Substitutions in a helical minibinder against PTS lactose/cellobiose transporter subunit IIA

A glycine, having no side chain, leaves a low spot amid the helical surface targeted here on subunit IIA of a PTS lactose/cellobiose transporter from Bacillota. The binder is a 69-residue minibinder that meets this surface with two helices. All structures and outcomes below are computed predictions, and none has been tested experimentally.

Target sequence: MDTYETAFTLILNAGNSKSKSLMAIEEARDFNFDEAVSLIKEAREDLKSAHQTQTELIQGEARGEKSELSLILVHAQDHLTTAMIMIDQAEEFLNIYRLLSKVIKKEDLEG

Starting binder sequence: SRRRRRRLFRYFLRFVRSEIRYFRRLAASGDGSPDEKDWLRRLVERFAEEERKEIREYRREERRERRRR

The two are predicted to dock like this:
Amino acid sequence: MDTYETAFTLILNAGNSKSKSLMAIEEARDFNFDEAVSLIKEAREDLKSAHQTQTELIQGEARGEKSELSLILVHAQDHLTTAMIMIDQAEEFLNIYRLLSKVIKKEDLEG
Amino acid sequence: SRRRRRRLFRYFLRFVRSEIRYFRRLAASGDGSPDEKDWLRRLVERFAEEERKEIREYRREERRERRRR
């Protein structure tokens, strides 16, 4: 497999995931929680192939195989890691906005 | 939904453009060999191709939405 194509694919999968995490936070901010949950689920799905590729690369290194242009793959792994963190953060924002919706929605309706 | 598609398009396009800028700067600033600069330029072109693809897909879907209204 071409190392550039591998890094490119990992970066795109991470980018798609990051985009969905950002939108999930926006949906949660608007109290659209079903949509936010759906987007978080899709963001995790975007990373499944990237996780599989990462596992294969680690296993190959353990067998003594060498990867070409390892720094570009490190950049791709940075995006994978930050995409995973963004999913976890989107879930915490969802939790916070769920709590806020109980206070703000109740207060606004009675106002 | 149309709002969801627009927001995802904007976020992803911003991400792709950020990668293009990063790799262009890396190719321009390095003391790298011609081979290293060629590798970086190919990667930039792959992302630029993806940018063009995303714009085409977004425009196609916008035309479909207008026809349904």

The binder's first helix crosses the glycine, target G15, and runs between the target's acidic E26, E27 and D30 and its histidines H75 and H79. The second helix lies against target Y4, E5, F8 and L12. Every substitution is in the binder, and each step is compared with the working design, the best one so far.

Step 1. E36D is predicted to be advantageous and enters the working design. Neither glutamate nor the shorter aspartate at this second-helix position makes steady contact with the target, so the contacts do not explain the gain.

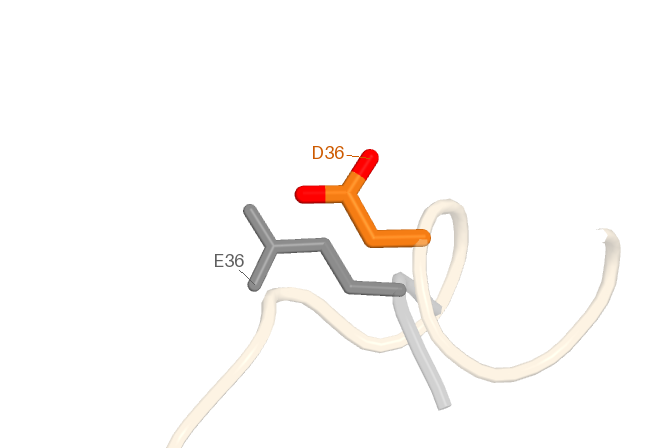
Binder E36D, with the old side chain in gray and the new in orange; target residues, blue in the close-ups, are too distant to appear here. Only one of the repeated predictions is pictured each time, with dashes for its possible hydrogen bonds; a bond that most other predictions lack is treated as absent in the text.

Step 2. Y11I is expected to reduce affinity and is discarded. In the first helix, the tyrosine rests against target S19, L22 and E26 and hydrogen-bonds to E26. Isoleucine keeps S19 and L22 but loses E26, which suggests that this position needs reach and a polar tip.

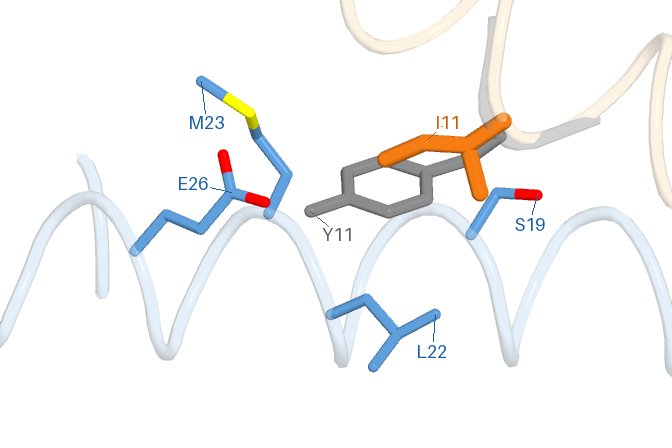
Binder Y11I beside target S19, L22, M23 and E26.

Step 3. R7L with R42I is predicted to be tolerated, without improvement, and the working design stands. Leucine at 7 preserves the packing on target M23 but gives up a salt bridge to E26. In the second helix, isoleucine at 42 loses the arginine's contact with target Y4. Neither lost interaction appears essential.

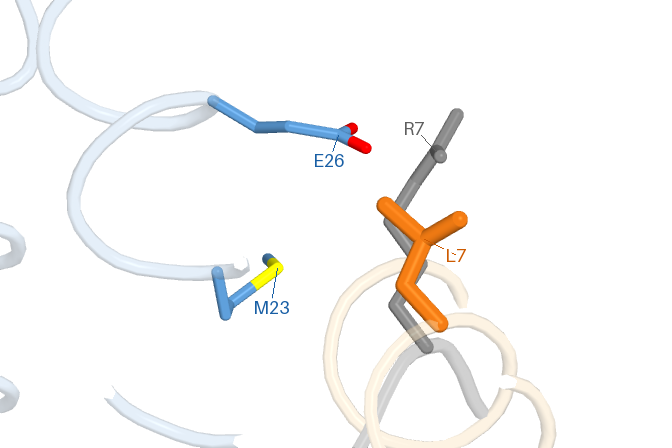
Binder R7L beside target M23 and E26.

Step 4. With E19T, the design is far less likely to bind, by the model, and the substitution is dropped. The first-helix glutamate lies against target I11 and H79 and hydrogen-bonds to H75 and H79, whereas threonine only grazes I11. Binder F47 also loses target L12. A long carboxylate seems well suited to bridging the histidines, which threonine is too short to reach.

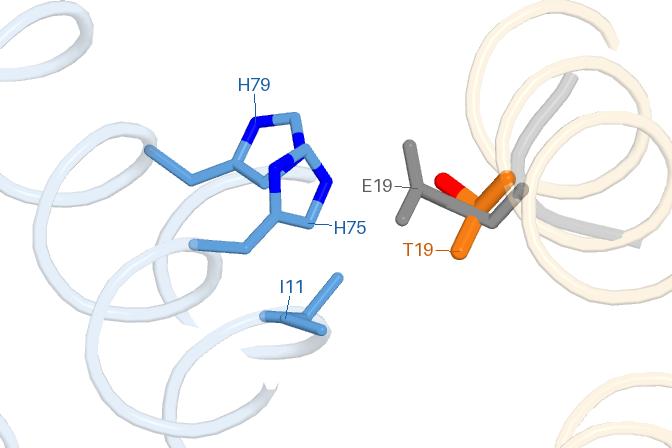
Binder E19T beside target I11, H75 and H79.

Step 5. Y22F with R46Q leaves predicted affinity about the same and is not adopted. Phenylalanine at 22, in the first helix, still lies on target H75, so the tyrosine hydroxyl looks dispensable. Glutamine at 46, in the second, stays on target F8 and replaces a salt bridge to E5 with a hydrogen bond.

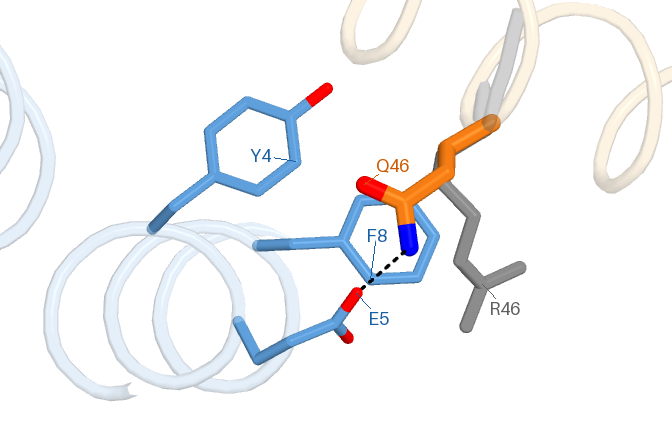
Binder R46Q beside target Y4, E5 and F8.

Step 6. F12Y with W39F is predicted to be neutral, so the working design is unchanged. Tyrosine at 12 reproduces the phenylalanine's packing on target G15 and N16 and its hydrogen bond, involving backbone, with S19. At 39, in the second helix, the smaller ring touches target Y4 in place of I72.

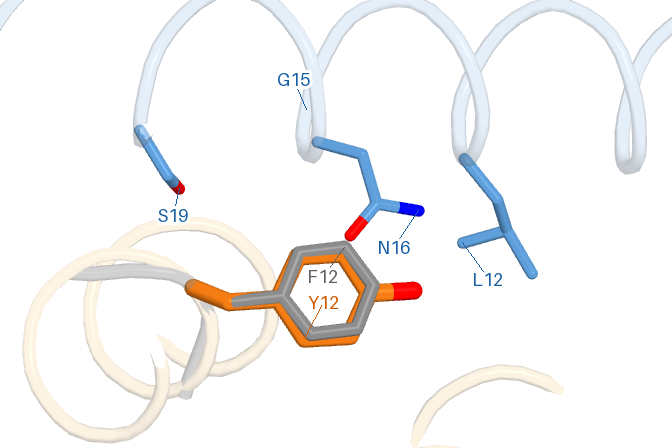
Binder F12Y beside target L12, G15, N16 and S19.

Step 7. R7M with W39D is expected to enhance affinity, and both are carried forward. Methionine holds target M23 without the salt bridge to E26. Aspartate at 39 only brushes target Y4, while binder L40 takes over the tryptophan's contact with I72. Removing the bulky ring may let the second helix settle better, but the gain cannot be assigned to either substitution.

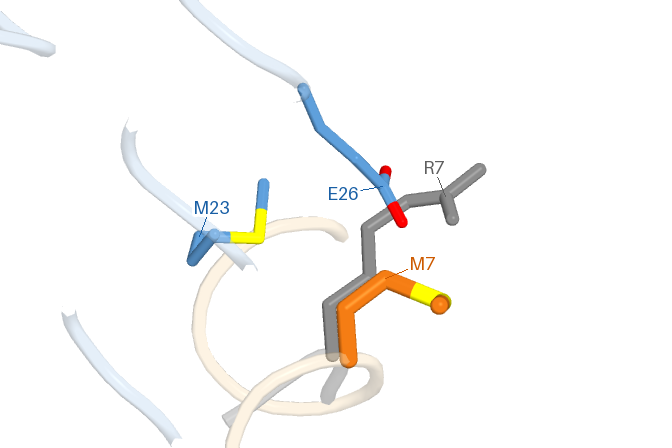
Binder R7M beside target M23 and E26.

Step 8. Y11R with R46L is predicted to be tolerated, but gains nothing and is set aside. Arginine at 11 loses target M23, yet keeps S19 and L22 and forms a salt bridge to E26. Together with step 2, this suggests that a polar link to E26 matters more than the ring. Leucine at 46 stays on target F8 and gives up E5.

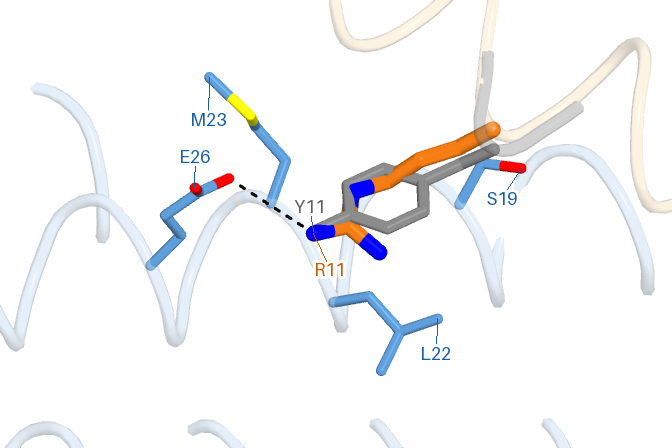
Binder Y11R beside target S19, L22, M23 and E26.

Step 9. F15Y makes little difference to predicted affinity and is not kept. Both rings, projecting from the first helix, cover target G15 and touch I11, K18 and H79. The added hydroxyl hydrogen-bonds to the I11 backbone, perhaps only repaying the cost of shedding its water.

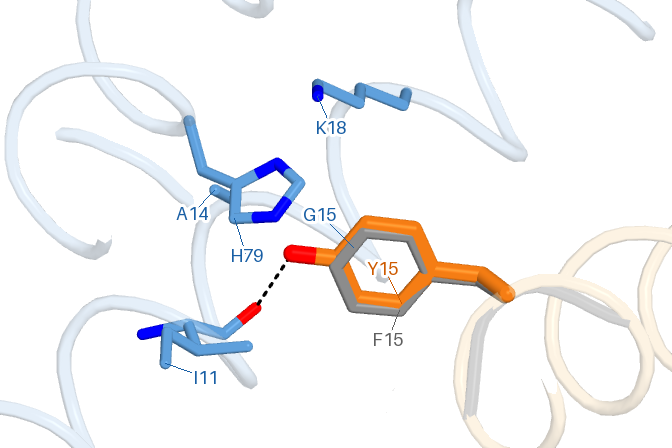
Binder F15Y beside target I11, A14, G15, K18 and H79.

Step 10. Y11H with F15D is predicted to be severely damaging and is discarded. Histidine at 11 loses target M23 and E26. Aspartate at 15 hardly reaches target G15 and S19, and binder F12 comes away from G15 and N16. Replacing a ring with a small charged group probably leaves the hollow unfilled, although either substitution could contribute.

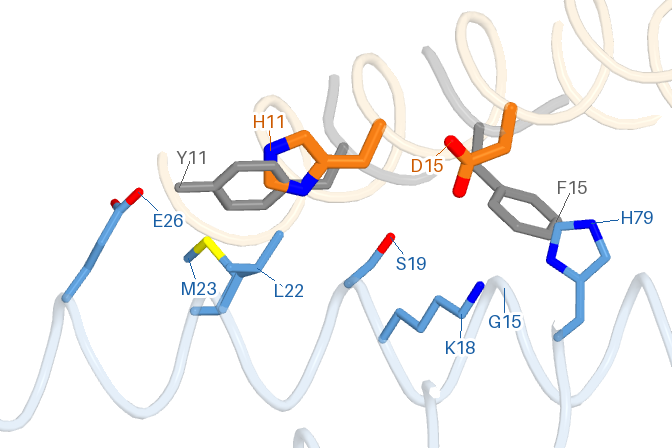
Binder Y11H and F15D beside target G15, K18, S19, L22, M23, E26 and H79.

Step 11. Under F23L, the design is about as likely to bind, by the model, and the phenylalanine stays. Its ring, in the first helix, contacts target I11, I72 and H75, whereas leucine only skims H75. Binder E19 gains packing against H75, which may offset the loss.

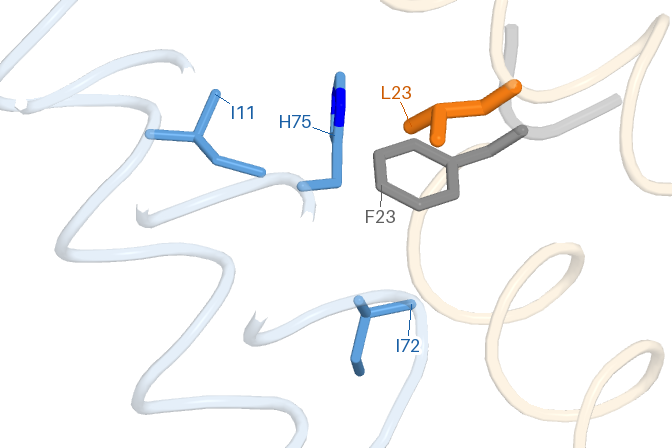
Binder F23L beside target I11, I72 and H75.

Step 12. F15M is expected to reduce affinity sharply and is dropped. Methionine retains target G15 but loses I11, K18 and H79, and binder Y11 and F12 lose contacts too. Hydrophobicity alone seems insufficient here. Since tyrosine serves as well as phenylalanine, a broad, flat ring is probably what fits over the glycine.

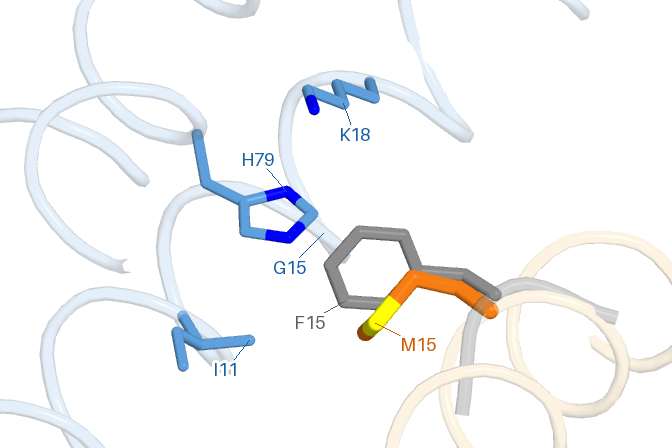
Binder F15M beside target I11, G15, K18 and H79.

Step 13. Y22H with F47H makes the design much less likely to bind, by the model, and neither is kept. Beforehand, Y22 lies on target H75, and F47, in the second helix, on target F8 and I11. The variant cannot be placed reliably, so its contacts are unknown. Histidine may be too polar for the patch under 47, but the two effects cannot be separated.

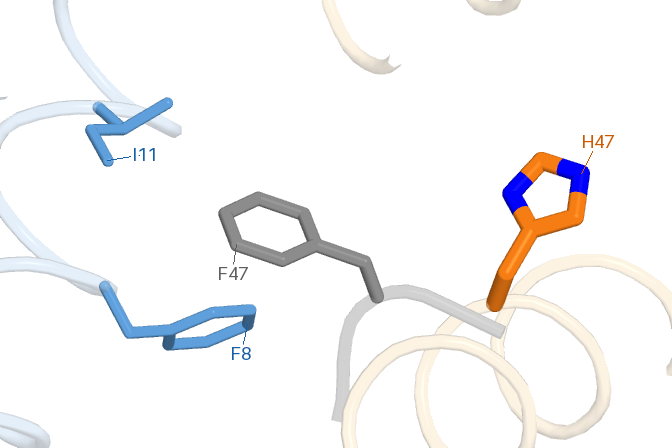
Binder F47H beside target F8 and I11, with the variant laid onto the earlier design's pose.

Step 14. E19D with D39N is predicted to be strongly damaging, and the working design stands. Aspartate at 19 still hydrogen-bonds to target H75 and H79 but no longer packs on I11 or H79, and binder F15 loses those same residues. Asparagine at 39 rests on target Y4. The shorter acid may reach the histidines only by shifting the helix, though D39N could share the cost.

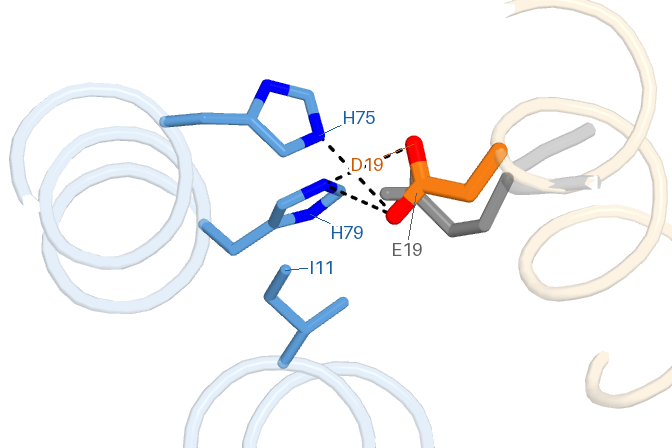
Binder E19D beside target I11, H75 and H79.

Step 15. F47S is expected to reduce affinity and is not adopted. Serine makes only glancing contact with target F8, where the ring packed against both F8 and I11. Binder F12 also loses target L12, and binder L40 loses I72. A large nonpolar side chain here appears to support the surrounding packing.

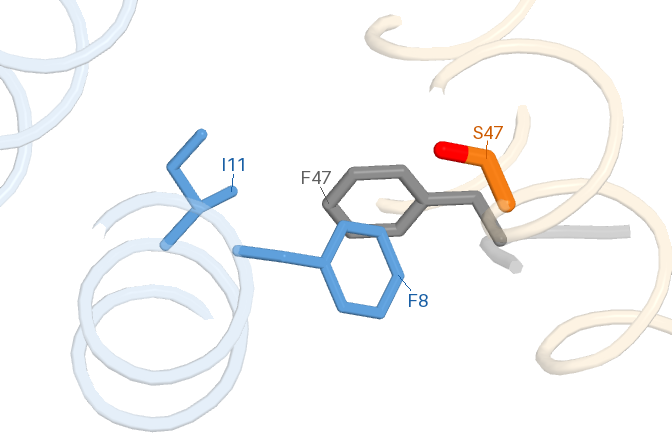
Binder F47S beside target F8 and I11.

Step 16. For E19Q with Y22N, the model makes binding far less likely, and the pair is discarded. The binder adopts a different pose, with glutamine at 19 against target F93 instead of the histidines, and asparagine at 22 lacking a steady partner. Losing the carboxylate and the ring together plausibly removes the hold on target H75 and H79.

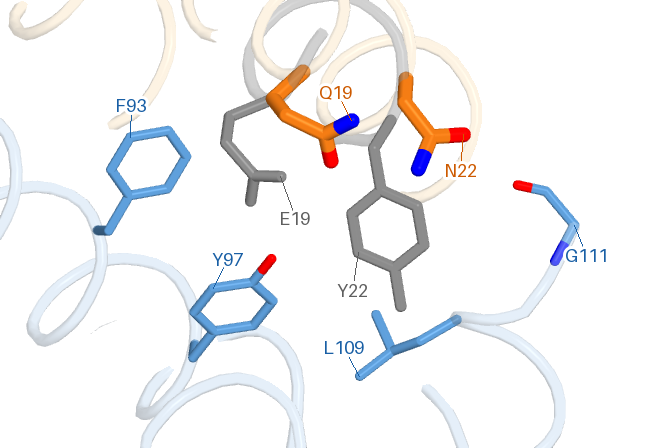
Binder E19Q and Y22N near target F93, Y97, L109 and G111, with the old binder laid onto the new pose.

Step 17. L8F with R46M is predicted to be advantageous, and both join the working design. The first-helix phenylalanine keeps target S19 and M23 and exchanges K20 for N16. Methionine at 46 lies along target E5 and F8 without a salt bridge. Binder M7 gains target E26 and E27, and binder R10 replaces R3 as a salt-bridge partner of E26. Better packing may account for the gain, but neither substitution is tested alone.

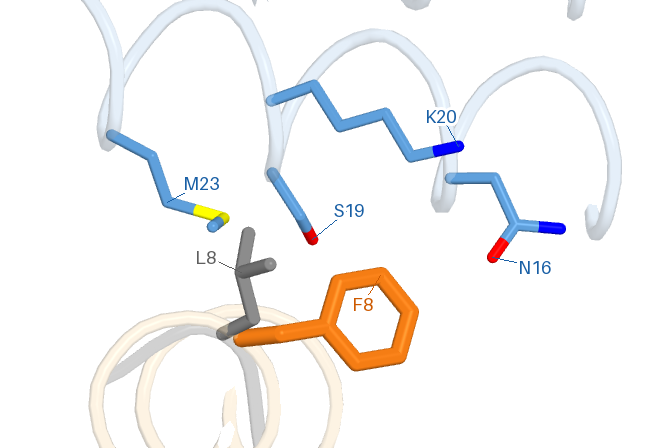
Binder L8F beside target N16, S19, K20 and M23.

The best design overall carries R7M, L8F, E36D, W39D and R46M. It is predicted to be far better than the start, and its interface is modelled with confidence.

Final binder sequence: SRRRRRMFFRYFLRFVRSEIRYFRRLAASGDGSPDDKDDLRRLVEMFAEEERKEIREYRREERRERRRR

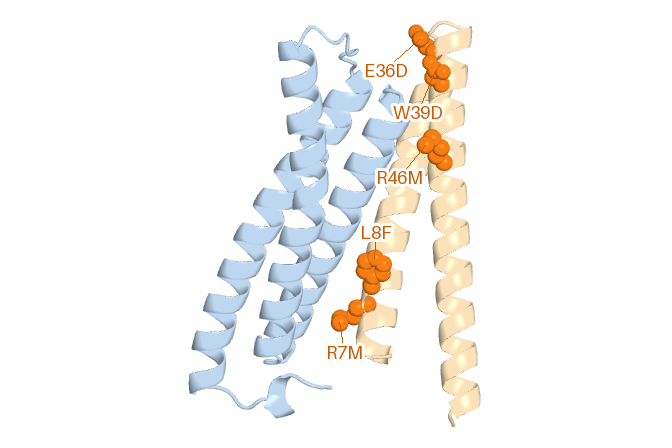
The final complex, with the target in pale blue, the binder in pale orange and side chains that differ from the start as orange spheres.

The predictions favor a binder with an aromatic ring at 15 over target G15, a glutamate at 19 spanning target H75 and H79, and a large nonpolar residue at 47 against target F8 and I11. Position 11 suits a long side chain with a polar tip, tyrosine or arginine, that reaches target E26. Rings at 12 and 22 are retained, with or without a hydroxyl. Binder R3 and R4 pair with the target's acidic edge, though neither is varied.

Positions 7, 23, 39 and 46 are more permissive. The favored combination has methionines at 7 and 46, phenylalanine at 8 and aspartate at 39, all introduced in paired substitutions. The predictions argue against removing the ring at 15, shortening or neutralizing the glutamate at 19, losing the link from 11 to target E26, or placing a small or polar residue at 47.